Antibody mutations against small ribosomal subunit protein bS16

The target is small ribosomal subunit protein bS16: MLKIRLARHGRKGRPFYRVVVQDSRNARDGRFVERVGHYDPLTDPATFEVDAERIKHWLSHGAQPTETVHRFLAKEGLIEPFQPKPRSKRAEAKKAAAAAAAAAASDE

The starting antibody Fv, numbered sequentially along each chain, is: VH: EVQLVQSGAEVKKPGASVKVSCKASGYTFTSSNMHWVRQAPGQGLEWIGYIYPKYGKATYARKFQGRVTMTADTSTSTVYMELSSLRSEDTAVYYCARGSWLSPGAFGYWGQGTLVTVSS VL: DVQVTQSPSSLSASVGDRVTITCRSSQSFYASDGEYLFSWYLHKPGKAPQLLIYEASSRASGVPDRFSGSGSGTDFTLTISSLQPEDFATYYCQQTDRGISTFGQGTKVEIK

The predicted pose of the binder on its target:
């Protein structure tokens, strides 16, 4: 099963991530099929950048984004927004705060 | 396929302002930071700052804070860098530059450069 | 506030020589941060800078394998294993942190 996920890199308070397509069967050895982008939470604003053509390719071949990657891709207009589950009020409040911050940062 | 095309050379007097443009093509303009770098004659490369076009948010090197303004026009995929209160030491070639989606901090794509000459 | 000191400021070499240029950052890094944060450029008059090395040791597309990068912590090195006539240029290292870039002051490589 192909996943599109964040792979953590960086150390000691300098997190950064690569966006990778990975077969879940190979997760143990850290191998991935393709690097398709990055996420740097420490830039201002935080940077999420992917190759849109490669993302569309992998999505069309059944690759499944993780929940976190799904949210970022939806902000970029590459996938339909994820419908939040009504699991907990704390988690819902965090998502609402994140969505409000994202909406304030966008042109909507 | 990424191309960055800059506006032409400028000649300015001290105290004036200059606005240099950088038109981008071949990638998703709004999702990538655009950097500006200059080189004065006989000097090294000097980073000026970057703008994130989607939100129009810029970060400037301390040396240029208060004199530089970066803006983006997403409808034309163009970034602008305006430097005010020009001095002779601002004479330089000004470049726009960006990284790839794999390596955003490493500038693999550069504009052709814009010579700005400030002379009394 | 990151400071990057590049050395030497200039050198003269013959075609075929091995050339080594170093950069030292005021920040201390370990391999992962250093890999992400360091790049090397070639710059010739009248042309835009050309990326040679990114993530400390990865060659950019189309860059000959005579160019190699290495380093960790605060010390980073560009090596040209066999200098060619087209390698006459000024070389810059660059450190990027949180989107902010700092260039070394440059090394001018002149062919004897």
């Amino acid at each position: 099963m192909l996943k599109i996920r964040l792979a953590r890199h960086g150390r000691k308070g300098r997190p950064f991530y690569r966006v990778v397509v990975q077969d879940s069967r190979n997760a143990r050895d850290g191998r991935f099929v393709e690097r398709v982008g990055h996420y740097d939470p420490l830039t201002d604003p935080a940077t999420f950048e992917v190759d849109a053509e490669r993302i569309k390719h992998w999505l069309s071949h059944g690759a499944q984004p993780t929940e976190t990657v799904h949210r970022f891709l939806a902000k970029e207009g590459l996938i339909e927004p994820f419908q939040p589950k009504p699991r907990s009020k704390r988690a819902e409040a965090k998502k609402a705060a994140a969505a409000a911050a994202a909406a304030a940062a966008s042109d909507e | 396929e990424v191309q960055l095309v800059q506006s032409g050379a400028e000649v300015k007097k001290p105290g004036a302002s200059v606005k240099v443009s950088c038109k981008a093509s071949g990638y998703t303009f709004t999702s990538s930071n655009m950097h500006w770098v200059r080189q004065a004659p006989g000097q090294g490369l000097e980073w000026i700052g970057y703008i994130y076009p989607k939100y129009g948010k810029a970060t400037y090197a301390r040396k240029f804070q208060g004199r530089v303004t970066m803006t983006a026009d997403t409808s034309t995929s163009t970034v602008y860098m305006e430097l005010s209160s020009l001095r002779s030491e601002d004479t330089a070639v000004y470049y726009c530059a960006r990284g790839s989606w794999l390596s955003p901090g490493a500038f693999g794509y550069w504009g052709q450069g814009t010579l700005v000459t400030v002379s009394s | 506030d990151v400071q990057v000191t590049q050395s030497p400021s200039s050198l003269s070499a013959s075609v075929g020589d091995r050339v080594t240029i170093t950069c030292r950052s005021s920040q201390s890094f370990y391999a992962s941060d250093g890999e992400y944060l360091f790049s090397w450029y070639l710059h010739k008059p009248g042309k835009a800078p050309q990326l040679l090395i990114y993530e400390a040791s990865s060659r950019a597309s189309g860059v000959p394998d005579r160019f190699s990068g290495s380093g960790s912590g605060t010390d980073f090195t560009l090596t040209i294993s066999s200098l060619q006539p087209e390698d006459f240029a000024t070389y810059y290292c660059q450190q990027t942190d949180r989107g902010i870039s700092t260039f070394g002051q440059g090394t001018k490589v002149e062919i004897k």

All structures here, and all verdicts on whether binding rises, falls or holds, are computed rather than measured.

Step 1. What is the net effect on binding when the starting design, the first reference, is given heavy-chain Y52Q?

Prediction: A large net gain. In CDR-H2, Tyr52 rests against target Pro45. Glutamine keeps that contact and adds a hydrogen bond to the proline's backbone. Nearby, heavy-chain Ser31 and Asn33 gain hydrogen bonds to target Val50 and Thr47 respectively, while heavy-chain Lys54 loses its bond to the backbone of target Lys75. The slimmer, flexible amide probably lets the antibody settle closer to this loop and the adjoining strand. This variant becomes the reference.

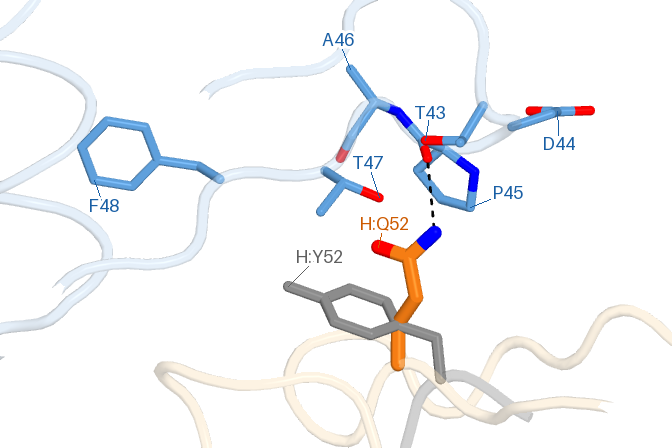
Heavy-chain Y52Q, with the old side chain gray, the new one orange, and target residues including Asp44, Pro45 and Thr47 blue. These views use one predicted model apiece and draw its polar contacts as dashes; the description keeps to bonds found in a majority of the models.

Step 2. Does heavy-chain W101T give the target a stronger partner than the reference?

Prediction: No, a weaker one. Trp101 in CDR-H3 lies against target Glu49, Val50 and Asp51, and its backbone bonds to target His38. Threonine preserves these contacts but loses tryptophan's hydrogen bond to the Val50 backbone. Heavy-chain Ser31 also lets go of Val50, and heavy-chain Asn33 stops touching Glu49, so the cost may come from a looser fit along this target strand. Trp101 stays for now.

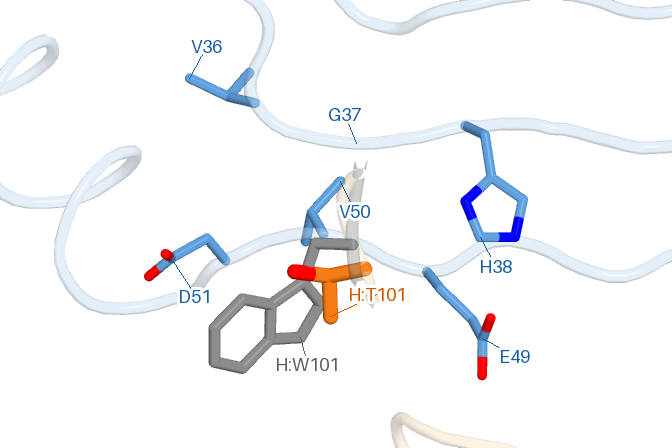
Heavy-chain W101T beside target His38, Glu49, Val50 and Asp51.

Step 3. How does heavy-chain K54R look for binding?

Prediction: Unremarkable, with binding about the same. Lys54 in CDR-H2 leans on target Glu76, a helix residue, and forms a salt bridge with it. Arginine gives up the packing but retains the bridge, suggesting that either positive side chain suits this acidic spot. The reference is unchanged.

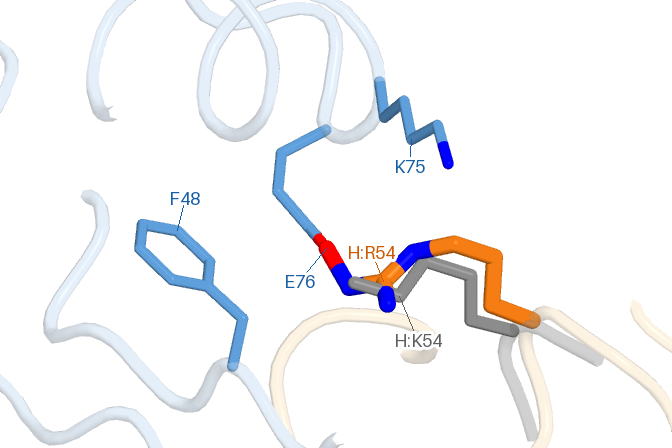
Heavy-chain K54R with target Phe48, Lys75 and Glu76.

Step 4. Does light-chain R98Y raise binding?

Prediction: It doesn't; it lowers it. Arg98 in CDR-L3 touches target Arg14 and Leu42, despite sharing Arg14's positive charge. Tyrosine removes that pairing of like charges and still meets Arg14, but loses Leu42. In the heavy chain, Lys57 gains a salt bridge with target Asp44 and Trp101 loses its backbone bond to target His38. A long, flexible side chain may reach Leu42 more readily than a rigid ring can. The reference keeps Arg98.

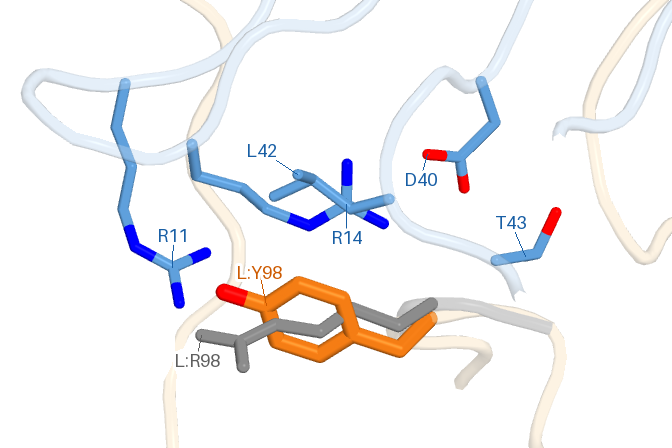
Light-chain R98Y near target Arg14, Asp40 and Leu42.

Step 5. Does heavy-chain W101P weaken binding?

Prediction: No, it strengthens it. Proline gives up tryptophan's contact with target Glu49 and its hydrogen bond to target Val50, yet still nestles against Val50 and Asp51. It keeps the bond to target His38 and adds a backbone-to-backbone one there. Since threonine fares worse, shrinking the side chain cannot be the whole explanation. Proline's ring restricts the backbone and may hold CDR-H3 in a shape that suits the His38 strand. The reference now carries heavy-chain Y52Q+W101P.

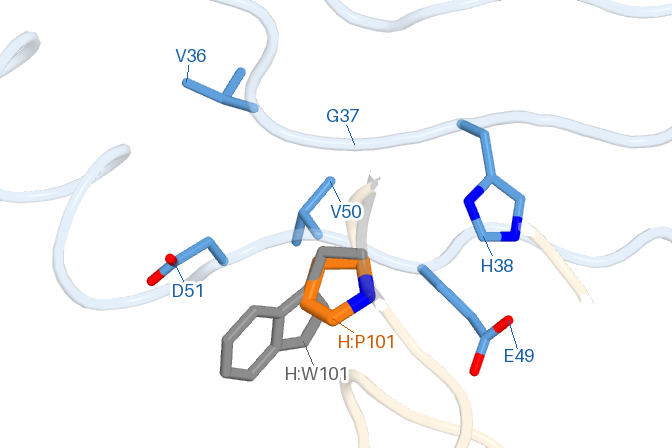
Heavy-chain W101P among target His38, Glu49, Val50 and Asp51.

Step 6. On this reference, does heavy-chain K54R enhance binding to the target?

Prediction: No, binding is essentially unaltered. Here Lys54 contacts target Lys75 and Glu76, forms a salt bridge with Glu76, and donates a hydrogen bond to the backbone of target Phe48. Arginine retains only the packing and bridge with Glu76. As before, the charge pair survives, and the other contacts appear dispensable. Lys54 stays.

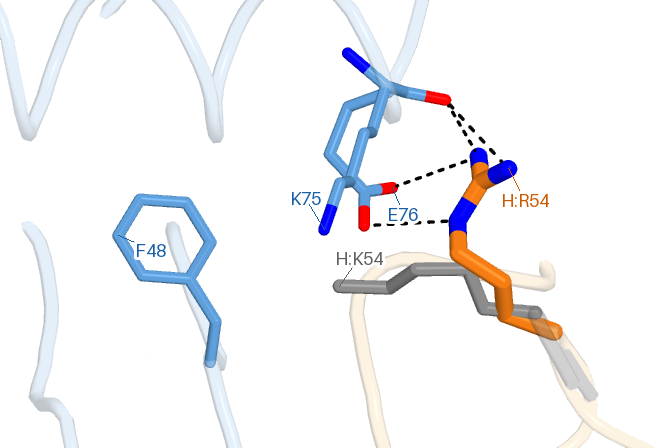
Heavy-chain K54R alongside target Phe48, Lys75 and Glu76.

Step 7. What is the net effect on binding of adding heavy-chain S31D to the reference?

Prediction: A large net loss. Ser31 in CDR-H1 hydrogen-bonds to the backbone of target Val50 and, through its own backbone, to target Glu76. Aspartate loses these bonds and sets a negative charge beside Glu76. Heavy-chain Asn33 and Ser100 also lose their bonds to target Thr47 and His38. New contacts from heavy-chain Pro101 and Leu102 to target Glu49 and Val36 do not make up the difference. Repulsion between the carboxylates is a likely cause of the disruption, and the mutation is dropped.

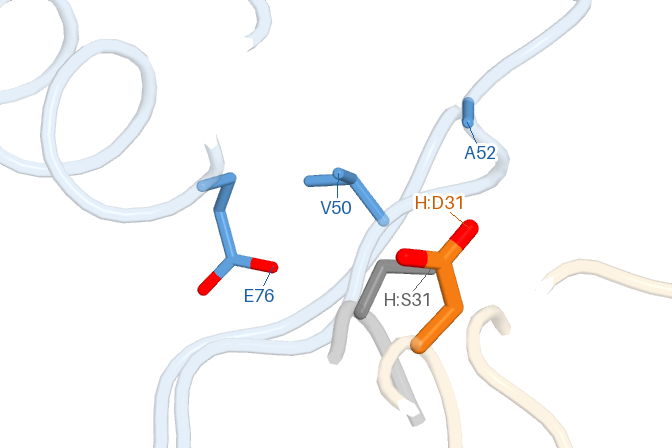
Heavy-chain S31D with target Val50, Ala52 and Glu76.

Step 8. Would heavy-chain P104G make the antibody a stronger partner for the target?

Prediction: No, a weaker one. Pro104 in CDR-H3 sits against the rings of target Phe16 and His38, which glycine only grazes. Backbone hydrogen bonds from heavy-chain Ser100 to target His38 and from heavy-chain Leu102 to target Arg35 disappear, although Leu102 now meets target Val36 and light-chain Asp33 meets target His9. Glycine probably costs both a nonpolar surface and some loop stiffness. Pro104 is retained.

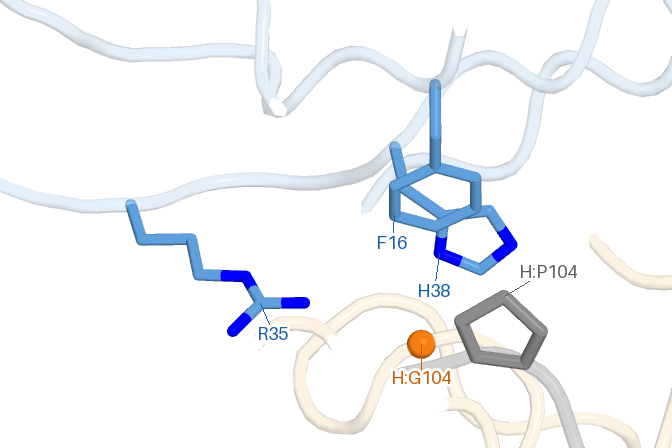
Heavy-chain P104G next to target Phe16, Arg35 and His38.

Step 9. How does binding look with heavy-chain S32L?

Prediction: Promising: binding improves. Ser32 in CDR-H1 hardly reaches target Glu49, whereas leucine fits against it. Heavy-chain Thr28 also gains contact with target Ala52, while heavy-chain Asn33 loses its hydrogen bond to target Thr47. Glutamate has a nonpolar stem below its charged tip, and covering that stem may be what leucine contributes. The reference becomes heavy-chain S32L+Y52Q+W101P.

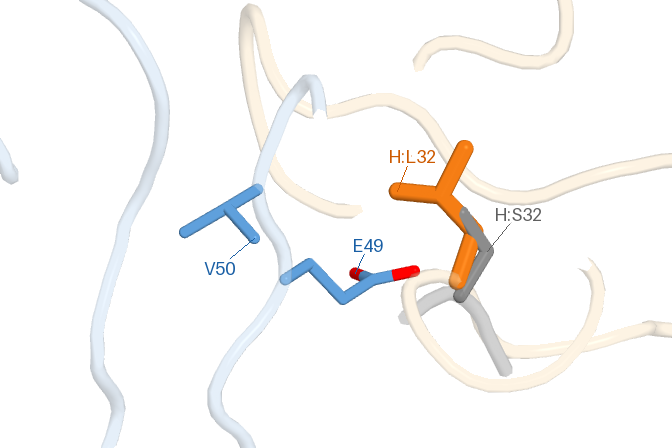
Heavy-chain S32L beside target Glu49 and Val50.

Step 10. Does heavy-chain S31G raise binding?

Prediction: It doesn't; binding is about level. Ser31 hydrogen-bonds to target Val50 and Glu76, and glycine merely brushes them. Heavy-chain Thr28 loses target Ala52, and heavy-chain Lys54 loses its bond to target Phe48 and its packing against Glu76, but heavy-chain Asn33 regains its bond to target Thr47. Because serine's bonds can go without a clear penalty, the aspartate result more plausibly reflects added charge or bulk. The reference keeps Ser31.

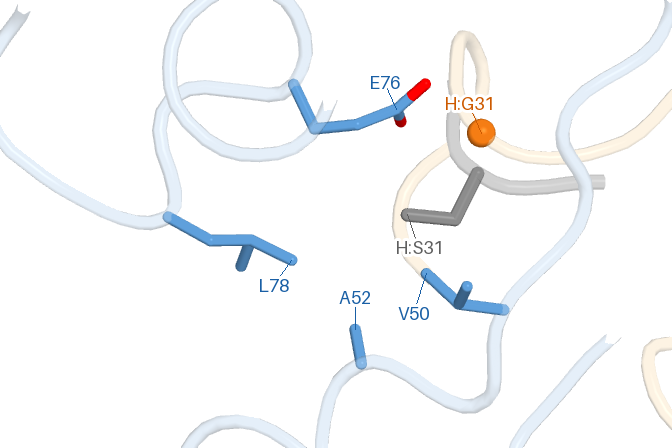
Heavy-chain S31G near target Val50, Ala52, Glu76 and Leu78.

Step 11. Does light-chain R98K weaken binding?

Prediction: No, binding looks unaffected. In this reference Arg98 touches target Leu42 and lies near the positive charge of target Arg14. Lysine makes contact with both. Unlike tyrosine, it preserves the Leu42 contact, which fits the idea that a long aliphatic stem is useful here. The mutation is not carried forward.

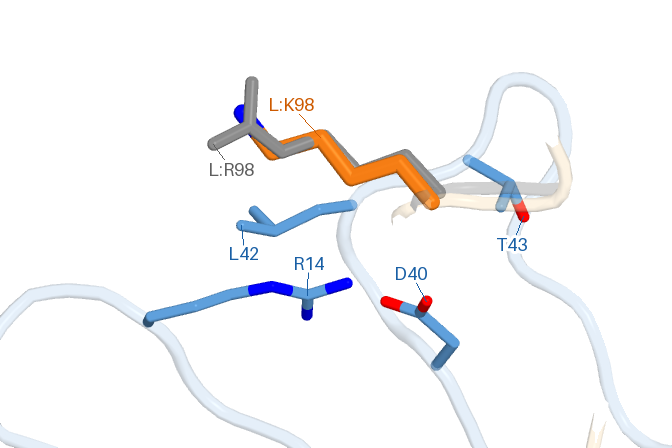
Light-chain R98K with target Arg14, Asp40, Leu42 and Thr43.

Step 12. Does the heavy-chain Y55F variant enhance binding?

Prediction: No, binding is much the same. Tyr55 in CDR-H2 lies against target Pro45, and phenylalanine does likewise. Elsewhere, the backbone of light-chain Tyr30 gains a hydrogen bond to target Arg11. Aromatic rings pair well with proline, and the hydroxyl seems to add little. The reference stands.

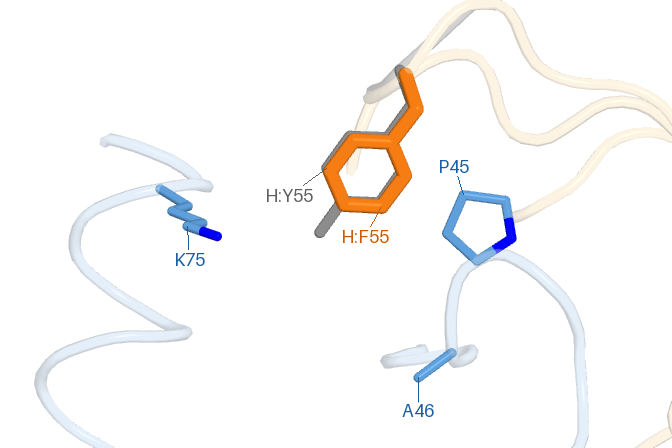
Heavy-chain Y55F beside target Pro45, Ala46 and Lys75.

Step 13. What net effect does heavy-chain S100G have on binding?

Prediction: No appreciable effect. Ser100 in CDR-H3 bonds to target His38 through its backbone, while glycine only skims His38 and Glu49. Neighbouring heavy-chain Pro101 picks up backbone hydrogen bonding to His38, which may compensate, and light-chain Glu35 loses its hydrogen bond to target His9. Ser100 remains.

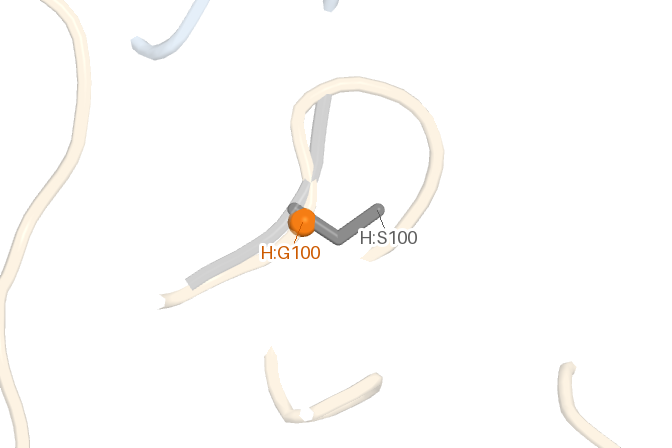
Heavy-chain S100G, with no target residue near enough to be drawn.

Step 14. Does heavy-chain S103G offer the target a stronger partner than the reference?

Prediction: No, a roughly equivalent one. Both serine and glycine at this CDR-H3 position make only glancing contact with target His38. Light-chain Arg98 gains contact with target Arg14, and heavy-chain Leu102 loses a backbone bond to target Arg18. The serine side chain apparently contributes little. The reference is unchanged.

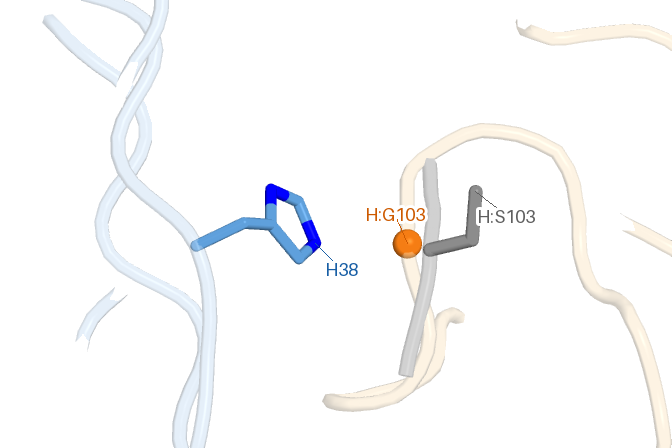
Heavy-chain S103G near target His38.

Step 15. How does light-chain E35Y look for binding?

Prediction: Unremarkable, with little change. Glu35 in CDR-L1 touches and hydrogen-bonds to target His9 and forms a salt bridge with target Arg18. Tyrosine gives up the polar links and lies against target His9, Phe16 and Arg18. Its broader surface may offset the lost charge pair. Glu35 is kept.

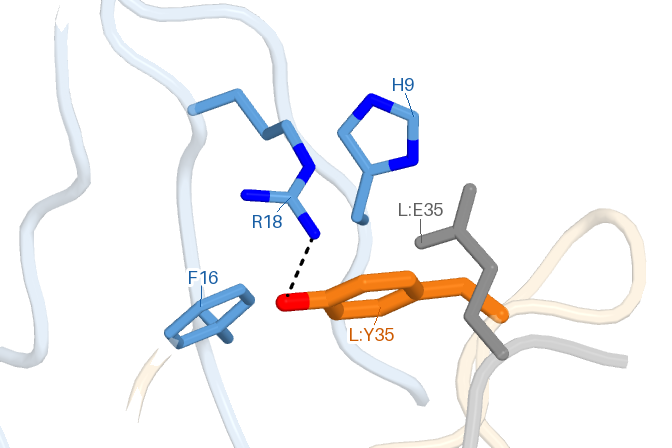
Light-chain E35Y among target His9, Phe16 and Arg18.

The best design overall is heavy-chain S32L+Y52Q+W101P. It is predicted to bind far better than the start, and its interface is modelled with confidence.

Its sequence is: VH: EVQLVQSGAEVKKPGASVKVSCKASGYTFTSLNMHWVRQAPGQGLEWIGYIQPKYGKATYARKFQGRVTMTADTSTSTVYMELSSLRSEDTAVYYCARGSPLSPGAFGYWGQGTLVTVSS VL: DVQVTQSPSSLSASVGDRVTITCRSSQSFYASDGEYLFSWYLHKPGKAPQLLIYEASSRASGVPDRFSGSGSGTDFTLTISSLQPEDFATYYCQQTDRGISTFGQGTKVEIK

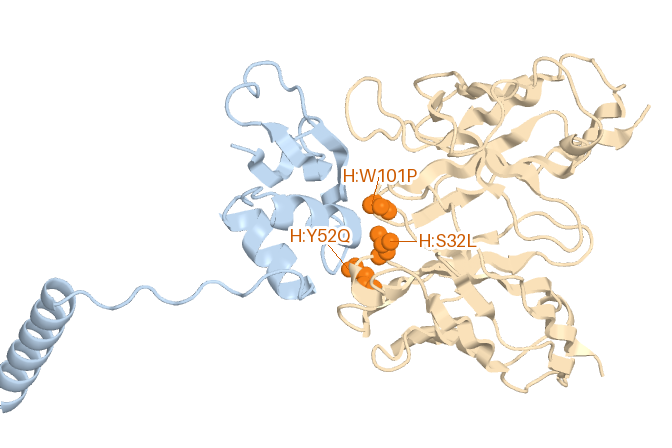
The whole final complex, with the target pale blue, the antibody pale orange, and the side chains that differ from the start as orange spheres.

The predictions favor a heavy chain that fits closely along the target from Pro45 to Asp51 and holds on to target His38 through the CDR-H3 backbone. The preferred heavy-chain residues are glutamine at 52 to bond with the Pro45 backbone, leucine at 32 to cover Glu49, proline at 101 against Val50 and Asp51, and proline at 104 against target Phe16 and His38. Lysine or arginine serves at heavy-chain 54, opposite target Glu76, and tyrosine or phenylalanine at heavy-chain 55, beside Pro45.

At light-chain 98, they favor arginine or lysine, each of which reaches target Leu42. Light-chain Glu55 pairs with target Arg18 and Arg35, and light-chain Asp97 with target Arg14, though no mutation tests either. Light-chain 35 accepts glutamate or tyrosine, and heavy-chain 31, 100 and 103 each tolerate glycine as a single change.

Above all, the predictions argue against aspartate at heavy-chain 31, next to target Glu76. They also disfavor threonine at heavy-chain 101, glycine at heavy-chain 104 and tyrosine at light-chain 98.